A binder for this site on small ribosomal subunit protein uS8 has to satisfy two kinds of chemistry at once. Target loops rich in glycine, aromatic and aliphatic residues offer surface to bury, while nearby helices carry carboxylates that are costly to strip of water unless they find polar partners.

The target sequence is: MALTDLLADALTRIRNGQLAKHAFATVPSSKLVKDVLEVLKDEGYILGYEEFEQKKGINLIKIDLKYYQGQPVINKIVKVSTPGRRIYTQIKKMKKYFGGLGICIVSTPKGVMSDDKARKHHVGGEILCNVF

The starting design, a helical minibinder of 85 residues, is: ESKFSEEAFEFYAEMLEGISIEELEKFLETNFPPNDNIYINFKKFLEKLKKGNGDFYELFRDFLESLSEEEAREFFRLVRKYLLQ

Folding the sequences together gives this model.
């Protein structure tokens, strides 16, 4: 695990939790992870998430994973930008994931949001992950 | 030709094919007003499906092709939030 890539770790734990068909995944808390989870919740990919304190000064997030008839609602979730290689996009060049049926989660000056919302706000930014 | 990813189409089509027409009608009536383009075209899709007037995948593809990208994105957001529970 990269020392500074908590988002990549969180996405891996989501994928592993889904493969094992767990009701939830537990990840270390960070502002960026929470911001991404909020987009996932608003887009209907997870049931929700809840931050809690495991020990003094150590916060975790419980992510409630979503399934339909045994099938994870998240089919694919892929980290794009990494600490060693940040991937940015301008609004005009922002590619659609799966022809628009998936989403890209983008960190913008106006906050972390889906690619659809970024287009409506006319902002580009760092592509954090793609979800389908 | 197609404006939507074939892989994504198949993923959702497979999930929705397993849902009863009654549940699909309830989802439609609950989430969309009758004058909405999504409502109009999804209703046509369901009527054709009830009559056995085509294959589910073919009919669902025709429905999606009748939507703008923005309409399709909203349709699937609501599917994930309210139909795939």
């Amino acid at each position: 695990m990269a020392l500074t890539d908590l988002l990549a770790d969180a996405l891996t734990r989501i994928r592993n939790g889904q493969l094992a068909k767990h009701a939830f995944a537990t990840v270390p808390s960070s502002k960026l992870v929470k911001d991404v989870l909020e987009v996932l919740k608003d887009e209907g990919y997870i049931l929700g998430y809840e931050e809690f304190e495991q020990k003094k000064g150590i916060n975790l997030i419980k992510i409630d994973l979503k399934y339909y008839q045994g099938q994870p609602v998240i089919n694919k979730i892929v980290k794009v930008s990494t600490p060693g290689r940040r991937i940015y996009t301008q609004i005009k060049k922002m590619k659609k994931y799966f022809g628009g049926l998936g989403i890209c989660i983008v960190s913008t000056p106006k906050g972390v949001m889906s690619d659809d919302k970024a287009r409506k706000h006319h902002v580009g930014g760092e592509i954090l992950c793609n979800v389908f | 030709e197609s404006k939507f990813s074939e892989e994504a189409f198949e993923f959702y089509a497979e999930m929705l094919e397993g849902i009863s027409i009654e549940e699909l009608e309830k989802f439609l009536e609950t989430n969309f007003p009758p004058n909405d383009n999504i409502y109009i075209n999804f209703k046509k899709f369901l009527e054709k499906l009830k009559k056995g007037n085509g294959d589910f995948y073919e009919l669902f593809r025709d429905f999606l092709e009748s939507l703008s990208e923005e309409e399709a994105r909203e349709f699937f957001r609501l599917v994930r939030k309210y139909l795939l529970q």

Every structure here, like every gain, loss or tie, is a computational estimate rather than a measurement. Each round mutates the incumbent, meaning the best design so far, and mutations are carried forward only when they beat it.

## Round 1: K81R

K81R makes no real difference in the prediction, so the starting design stays. Lys81, on binder helix 5, only grazes the target around Asp42 and Glu43. The longer arginine reaches Asp42 for a salt bridge, but binder Arg73 loses its own bridge to target Asp116 and its contact with Gly100. The gain and the losses may simply cancel.

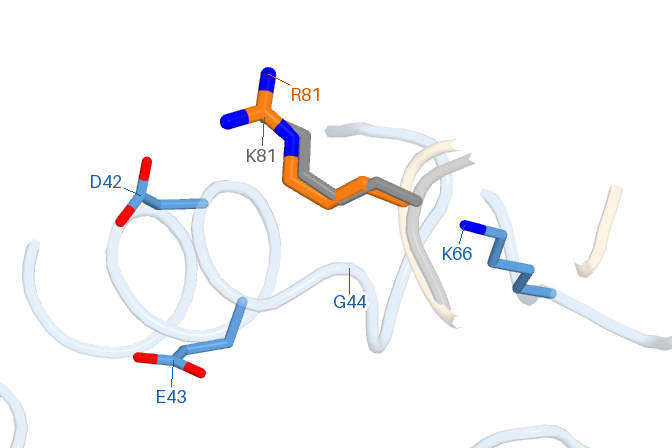
K81R, with the old side chain gray, the new one orange, and target Asp42, Glu43, Gly44 and Lys66 blue. In every panel, a dashed line is a polar contact in that particular model; the discussion ignores those that don't recur across predictions.

## Round 2: F11K+E69D

F11K+E69D ties with the incumbent in silico and is not kept. On binder helix 1, Phe11 lies against target Gln71, Asn75 and Phe132. Lysine retains the last two contacts and hydrogen-bonds to Asn75 and the Val73 backbone, perhaps making up for the missing ring. On helix 5, the shorter Asp69 preserves the salt bridge that Glu69 makes with target Lys96.

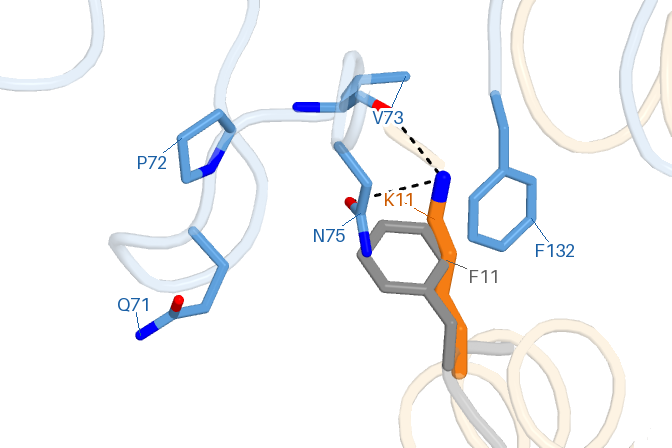
F11K beside target Gln71, Val73, Asn75 and Phe132.

## Round 3: I19V

I19V comes out ahead in the prediction and becomes the incumbent. This binder residue, in the loop after helix 1, rests on target Tyr68 both before and after losing a methyl group. The only other contact change is that binder Arg73 leaves target Gly100, so the contacts don't explain the gain.

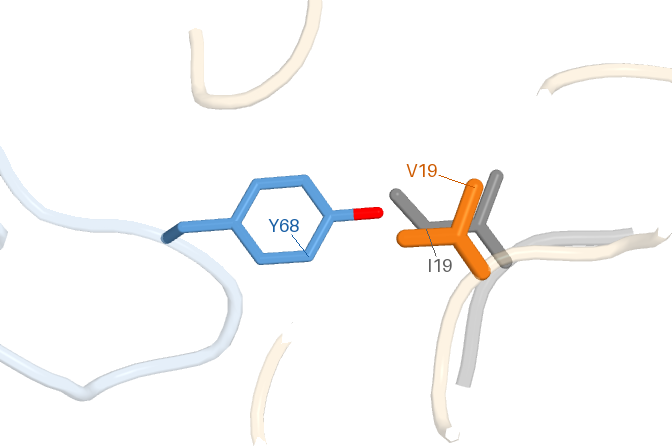
I19V next to target Tyr68.

## Round 4: R80Y

R80Y is strongly disfavored by the calculation and is dropped. From binder helix 5, Arg80 forms a salt bridge with target Glu43, hydrogen-bonds to that residue's backbone and to Tyr45, and lies across Gly44, Tyr45 and Val73. The variant cannot be placed reliably, so its contacts are unknown. Tyrosine has neither the charge nor the multiple donors of a guanidinium group, which likely undoes this network.

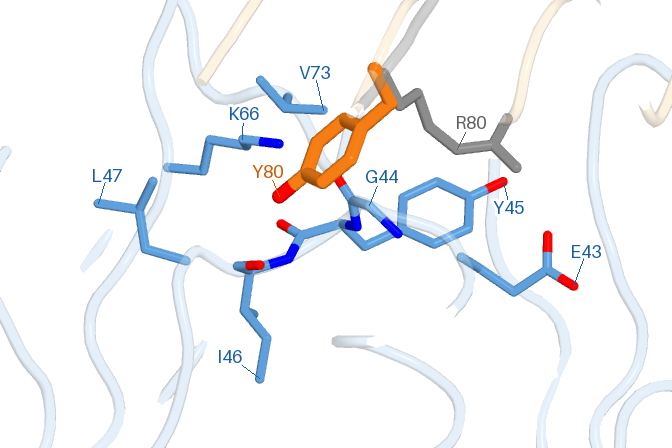
R80Y superimposed on the incumbent's pose, near target Glu43, Gly44, Tyr45, Lys66 and Val73.

## Round 5: Y12F

Y12F underperforms in silico by a wide margin and is discarded. In the incumbent, Tyr12 on binder helix 1 merely brushes target Tyr45 and Leu101, whereas phenylalanine settles against Phe132. Binder Glu70 also ends up near target Asp116. That repulsion might contribute, but the contacts hardly account for so large a cost from removing a hydroxyl.

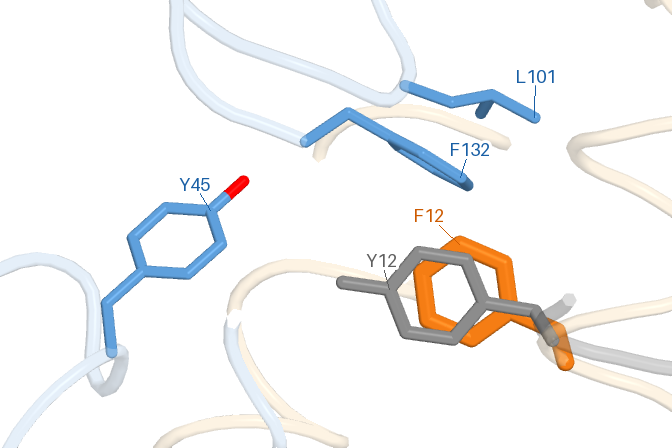
Y12F with target Tyr45, Leu101 and Phe132.

## Round 6: R77K+L84F

R77K+L84F is predicted to stabilize the complex, and both mutations join I19V in the incumbent. On binder helix 5, Lys77 keeps arginine's contact with target Glu43 and adds a salt bridge to Asp42, whose backbone now accepts a hydrogen bond from binder Lys81. Near the binder's C terminus, Phe84 covers target Val73 as well as the Tyr68 that leucine already touches. Better charge pairing and broader nonpolar burial are both plausible causes, and this round cannot separate them.

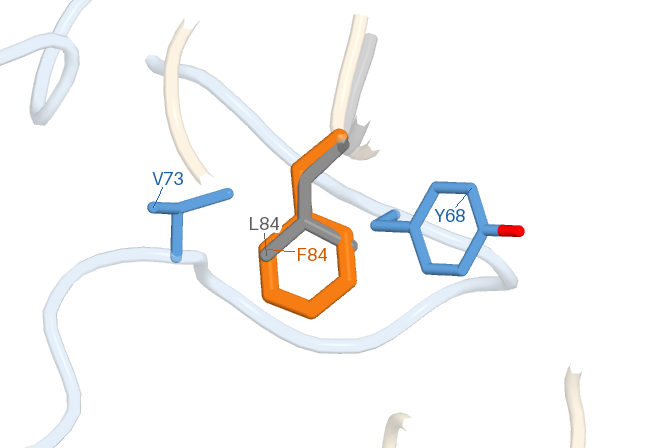
L84F alongside target Tyr68 and Val73.

## Round 7: E23K

The calculation is indifferent to E23K, so the incumbent holds. Glu23 on binder helix 2 scarcely reaches target Tyr68. Lysine hydrogen-bonds to it, and the backbone of binder Gly18 bonds to target Gln69. Such peripheral bonds may be worth little because they replace similar bonds to water.

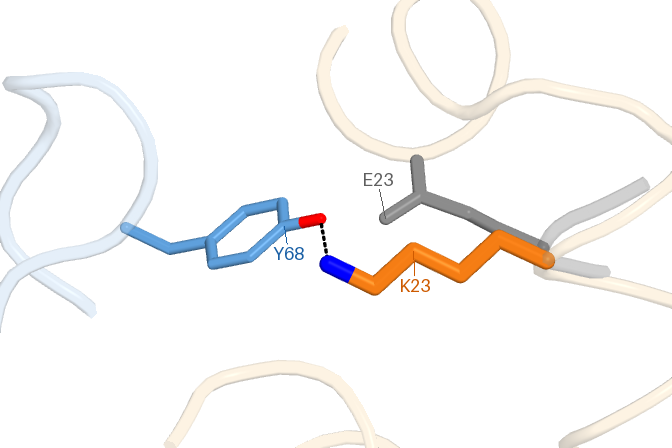
E23K near target Tyr68.

## Round 8: F4P

F4P comes out about level in the prediction and is left behind. Phe4, in the binder's N-terminal loop, skims target Phe98, while proline sits against Tyr97 and Phe132. Meanwhile binder Ser5 loses contact with target Phe98, and binder Arg73 loses a salt bridge to target Asp116, which suggests an even trade.

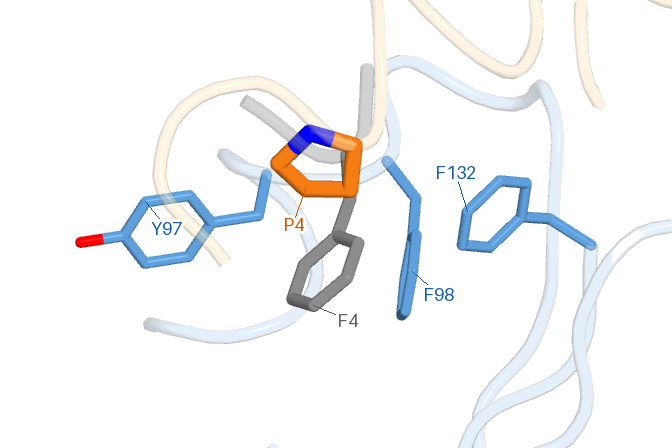
F4P among target Tyr97, Phe98 and Phe132.

## Round 9: S5V+K81H

S5V+K81H falls far behind in the prediction, and neither mutation is kept. In the incumbent, binder loop residue Ser5 touches target Phe98, and Lys81 on helix 5 donates a hydrogen bond to the backbone of target Asp42. No trustworthy arrangement emerges for the variant. A branched valine could strain the loop, or histidine could be too short to replace lysine, but neither mutation can be singled out.

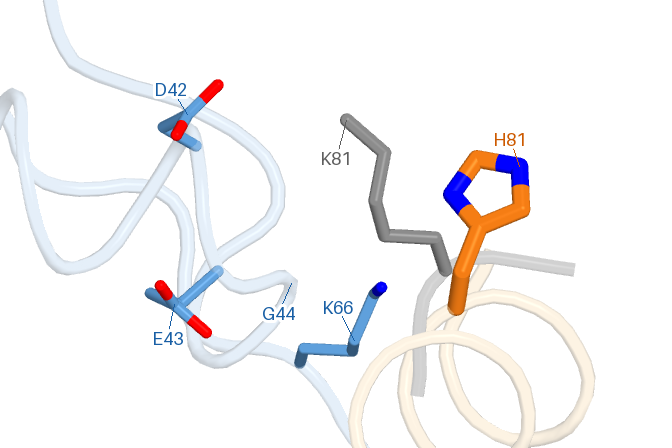
K81H overlaid on the incumbent's pose, with target Asp42, Glu43, Gly44 and Lys66.

## Round 10: G18K

G18K is neutral in silico, and glycine stays. At the end of binder helix 1, either residue makes only glancing contact with target Gln69. The added side chain apparently finds nothing useful to do.

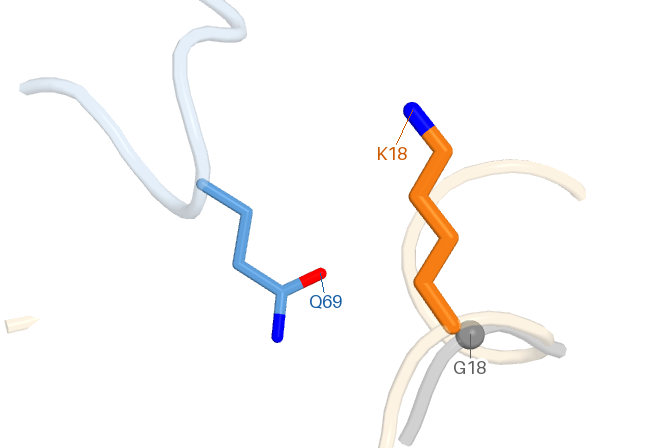
G18K beside target Gln69.

## Round 11: M15L

With M15L the prediction is essentially unchanged, so methionine remains. Met15 on binder helix 1 leans on target Tyr68, whereas leucine meets Gln71. Contacts appear elsewhere, including a backbone hydrogen bond between binder Lys3 and target Gly99 and packing of binder Tyr12 against target Leu101, yet they bring no net advantage.

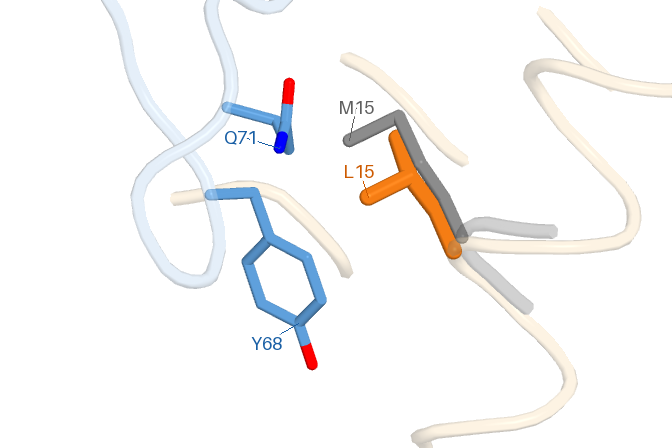
M15L with target Tyr68 and Gln71.

## Round 12: E69Y

E69Y outperforms the incumbent in silico and is carried forward. Glu69 on binder helix 5 contacts target Lys96 and Gly99. Tyrosine keeps both, extends over Gly100 and hydrogen-bonds to Asp115. The fit makes chemical sense: glycines leave backbone exposed for a flat ring to cover, and a hydroxyl can donate to a carboxylate that glutamate would repel. Binder Ser5 also gains a backbone hydrogen bond with target Phe98, and Leu64 on binder helix 4 reaches target Leu101, so some of the benefit may be indirect.

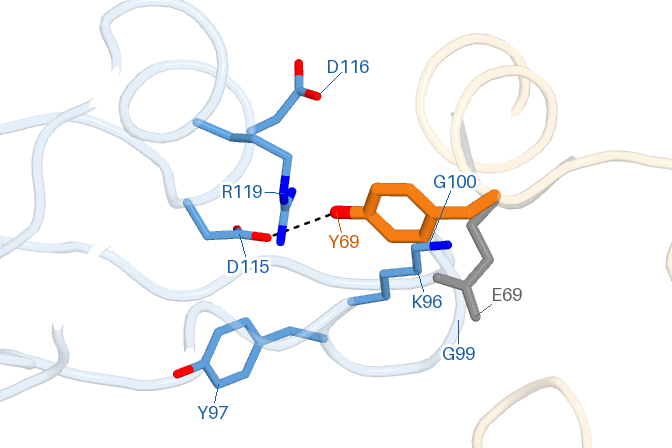
E69Y amid target Lys96, Gly99, Gly100 and Asp115.

## Round 13: Y69Q

Y69Q is disfavored by the calculation, so the binder keeps Tyr69. Glutamine still touches target Lys96 and Gly99 but gives up Gly100 and the bond to Asp115, and binder Leu64 parts from target Leu101. Since glutamine is also uncharged, tyrosine's advantage probably involves its ring and reach, beyond just removing a negative charge.

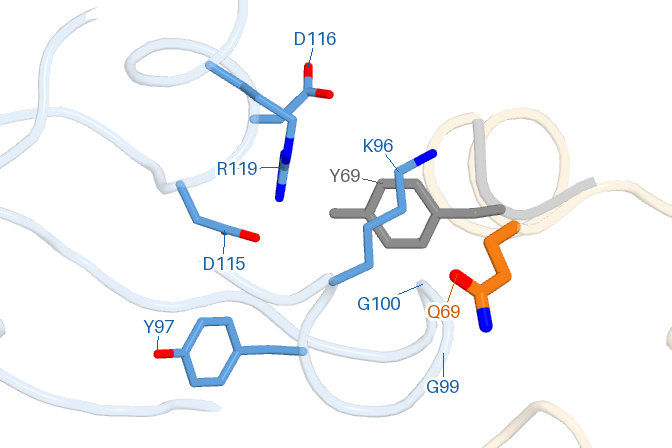
Y69Q facing target Lys96, Gly99, Gly100 and Asp115.

## Round 14: F11Y

F11Y neither gains nor loses appreciably in the prediction and is not adopted. Binder Phe11 now lies against target Val73 and Asn75. Tyrosine stays on Asn75 and hydrogen-bonds to the backbone of Pro72 and Val73. As with lysine here earlier, the new bonds may only repay the cost of desolvating a polar group.

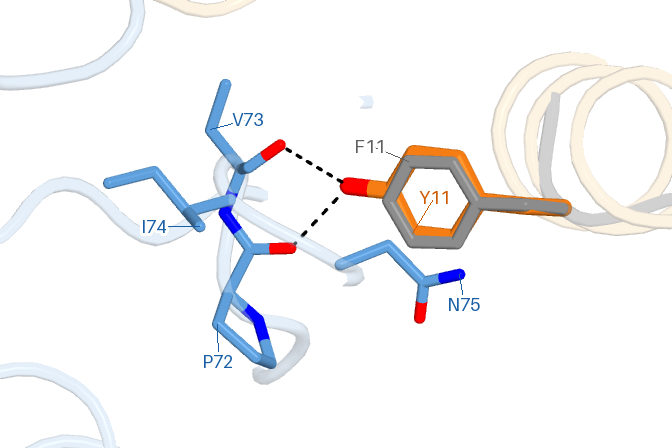
F11Y along target Pro72, Val73, Ile74 and Asn75.

## Round 15: F11V+F84Y

F11V+F84Y is predicted to destabilize the complex severely, and the incumbent stands. Binder Val11 touches target Phe132 instead of Val73 and Asn75, and nearby binder Glu7 stops packing against target Lys76. In the binder's tail, Tyr84 still covers target Tyr68 and Val73 but lacks the backbone hydrogen bond that Phe84 makes to target Lys66. Valine may be too small and a poor helix former, or the added hydroxyl may be awkward to bury; either could be responsible.

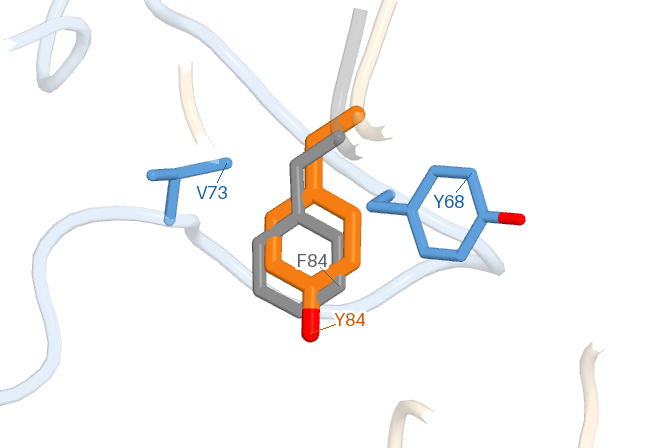
F84Y next to target Tyr68 and Val73.

## Round 16: F11L+R80K

F11L+R80K underperforms heavily in silico and is rejected. Binder Lys80 still lies across target Gly44, Tyr45 and Val73, but loses arginine's salt bridge to Glu43 and its hydrogen bonds to the Glu43 backbone and Tyr45. Binder Leu11 keeps target Asn75 and swaps Val73 for Phe132, while binder Ser5 loses its backbone bond to target Phe98. Together with R80Y, this suggests that position 80 needs the guanidinium itself, although leucine may share the blame.

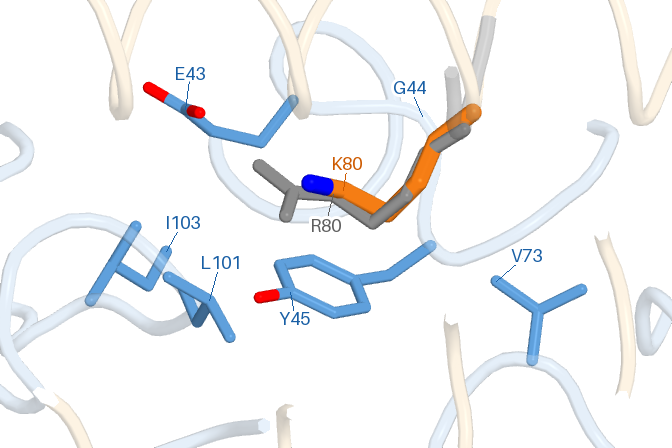
R80K with target Glu43, Gly44, Tyr45 and Val73.

## Round 17: A8M

A8M comes out behind in the prediction, so alanine stays. Ala8 on binder helix 1 nestles against target Leu101 and Phe132, and methionine finds no new partners. Binder Ser5 loses both its packing and its backbone bond with target Phe98, and binder Glu7 no longer packs against target Lys76. The larger side chain probably wedges this end of the helix outward.

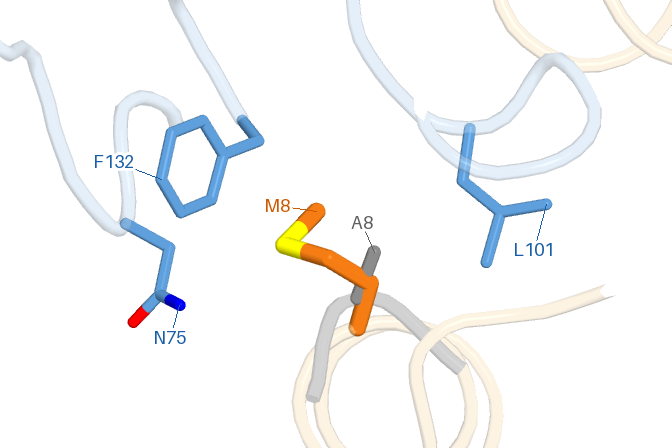
A8M beside target Asn75, Leu101 and Phe132.

## The final design

The best design overall is I19V+E69Y+R77K+L84F. The calculation favors it over the start by a large margin, and its interface is predicted with confidence.

Its sequence is: ESKFSEEAFEFYAEMLEGVSIEELEKFLETNFPPNDNIYINFKKFLEKLKKGNGDFYELFRDFLESLSYEEAREFFKLVRKYLFQ

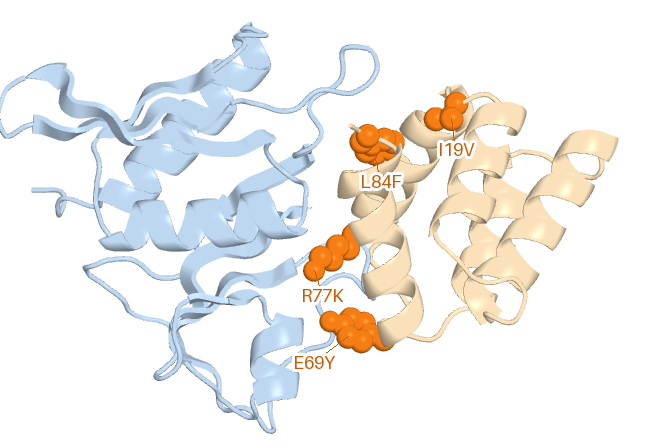
The final complex, with the target pale blue, the binder pale orange, and side chains that differ from the start as orange spheres.

## What this target wants

The predictions favor a binder whose helix 5 presents positive side chains to target Asp42 and Glu43. Binder Arg80 is the clearest anchor, combining charge, hydrogen bonds and packing, with Arg73, Lys77 and Lys81 around it. At binder position 69 they favor tyrosine, which can lie on the target's glycine-rich loop and reach Asp115.

Around target Tyr68, the favored binder residues are nonpolar: Val19 and Phe84, the latter supported only in combination with Lys77. On binder helix 1, the predictions favor a small Ala8 against target Leu101 and Phe132, and a Tyr12 that keeps its hydroxyl. Binder position 11 accepts phenylalanine, tyrosine or, alongside E69D, lysine, while valine and leucine appear there only in strongly disfavored pairs.

By these predictions, the changes to avoid in the binder are replacing Arg80, putting a bulky residue at position 8, trimming Tyr12 or Tyr69, and the combinations S5V+K81H and F11V+F84Y. Extra polar contacts at the rim, such as those from binder Lys23 or Arg81, bring no clear predicted benefit.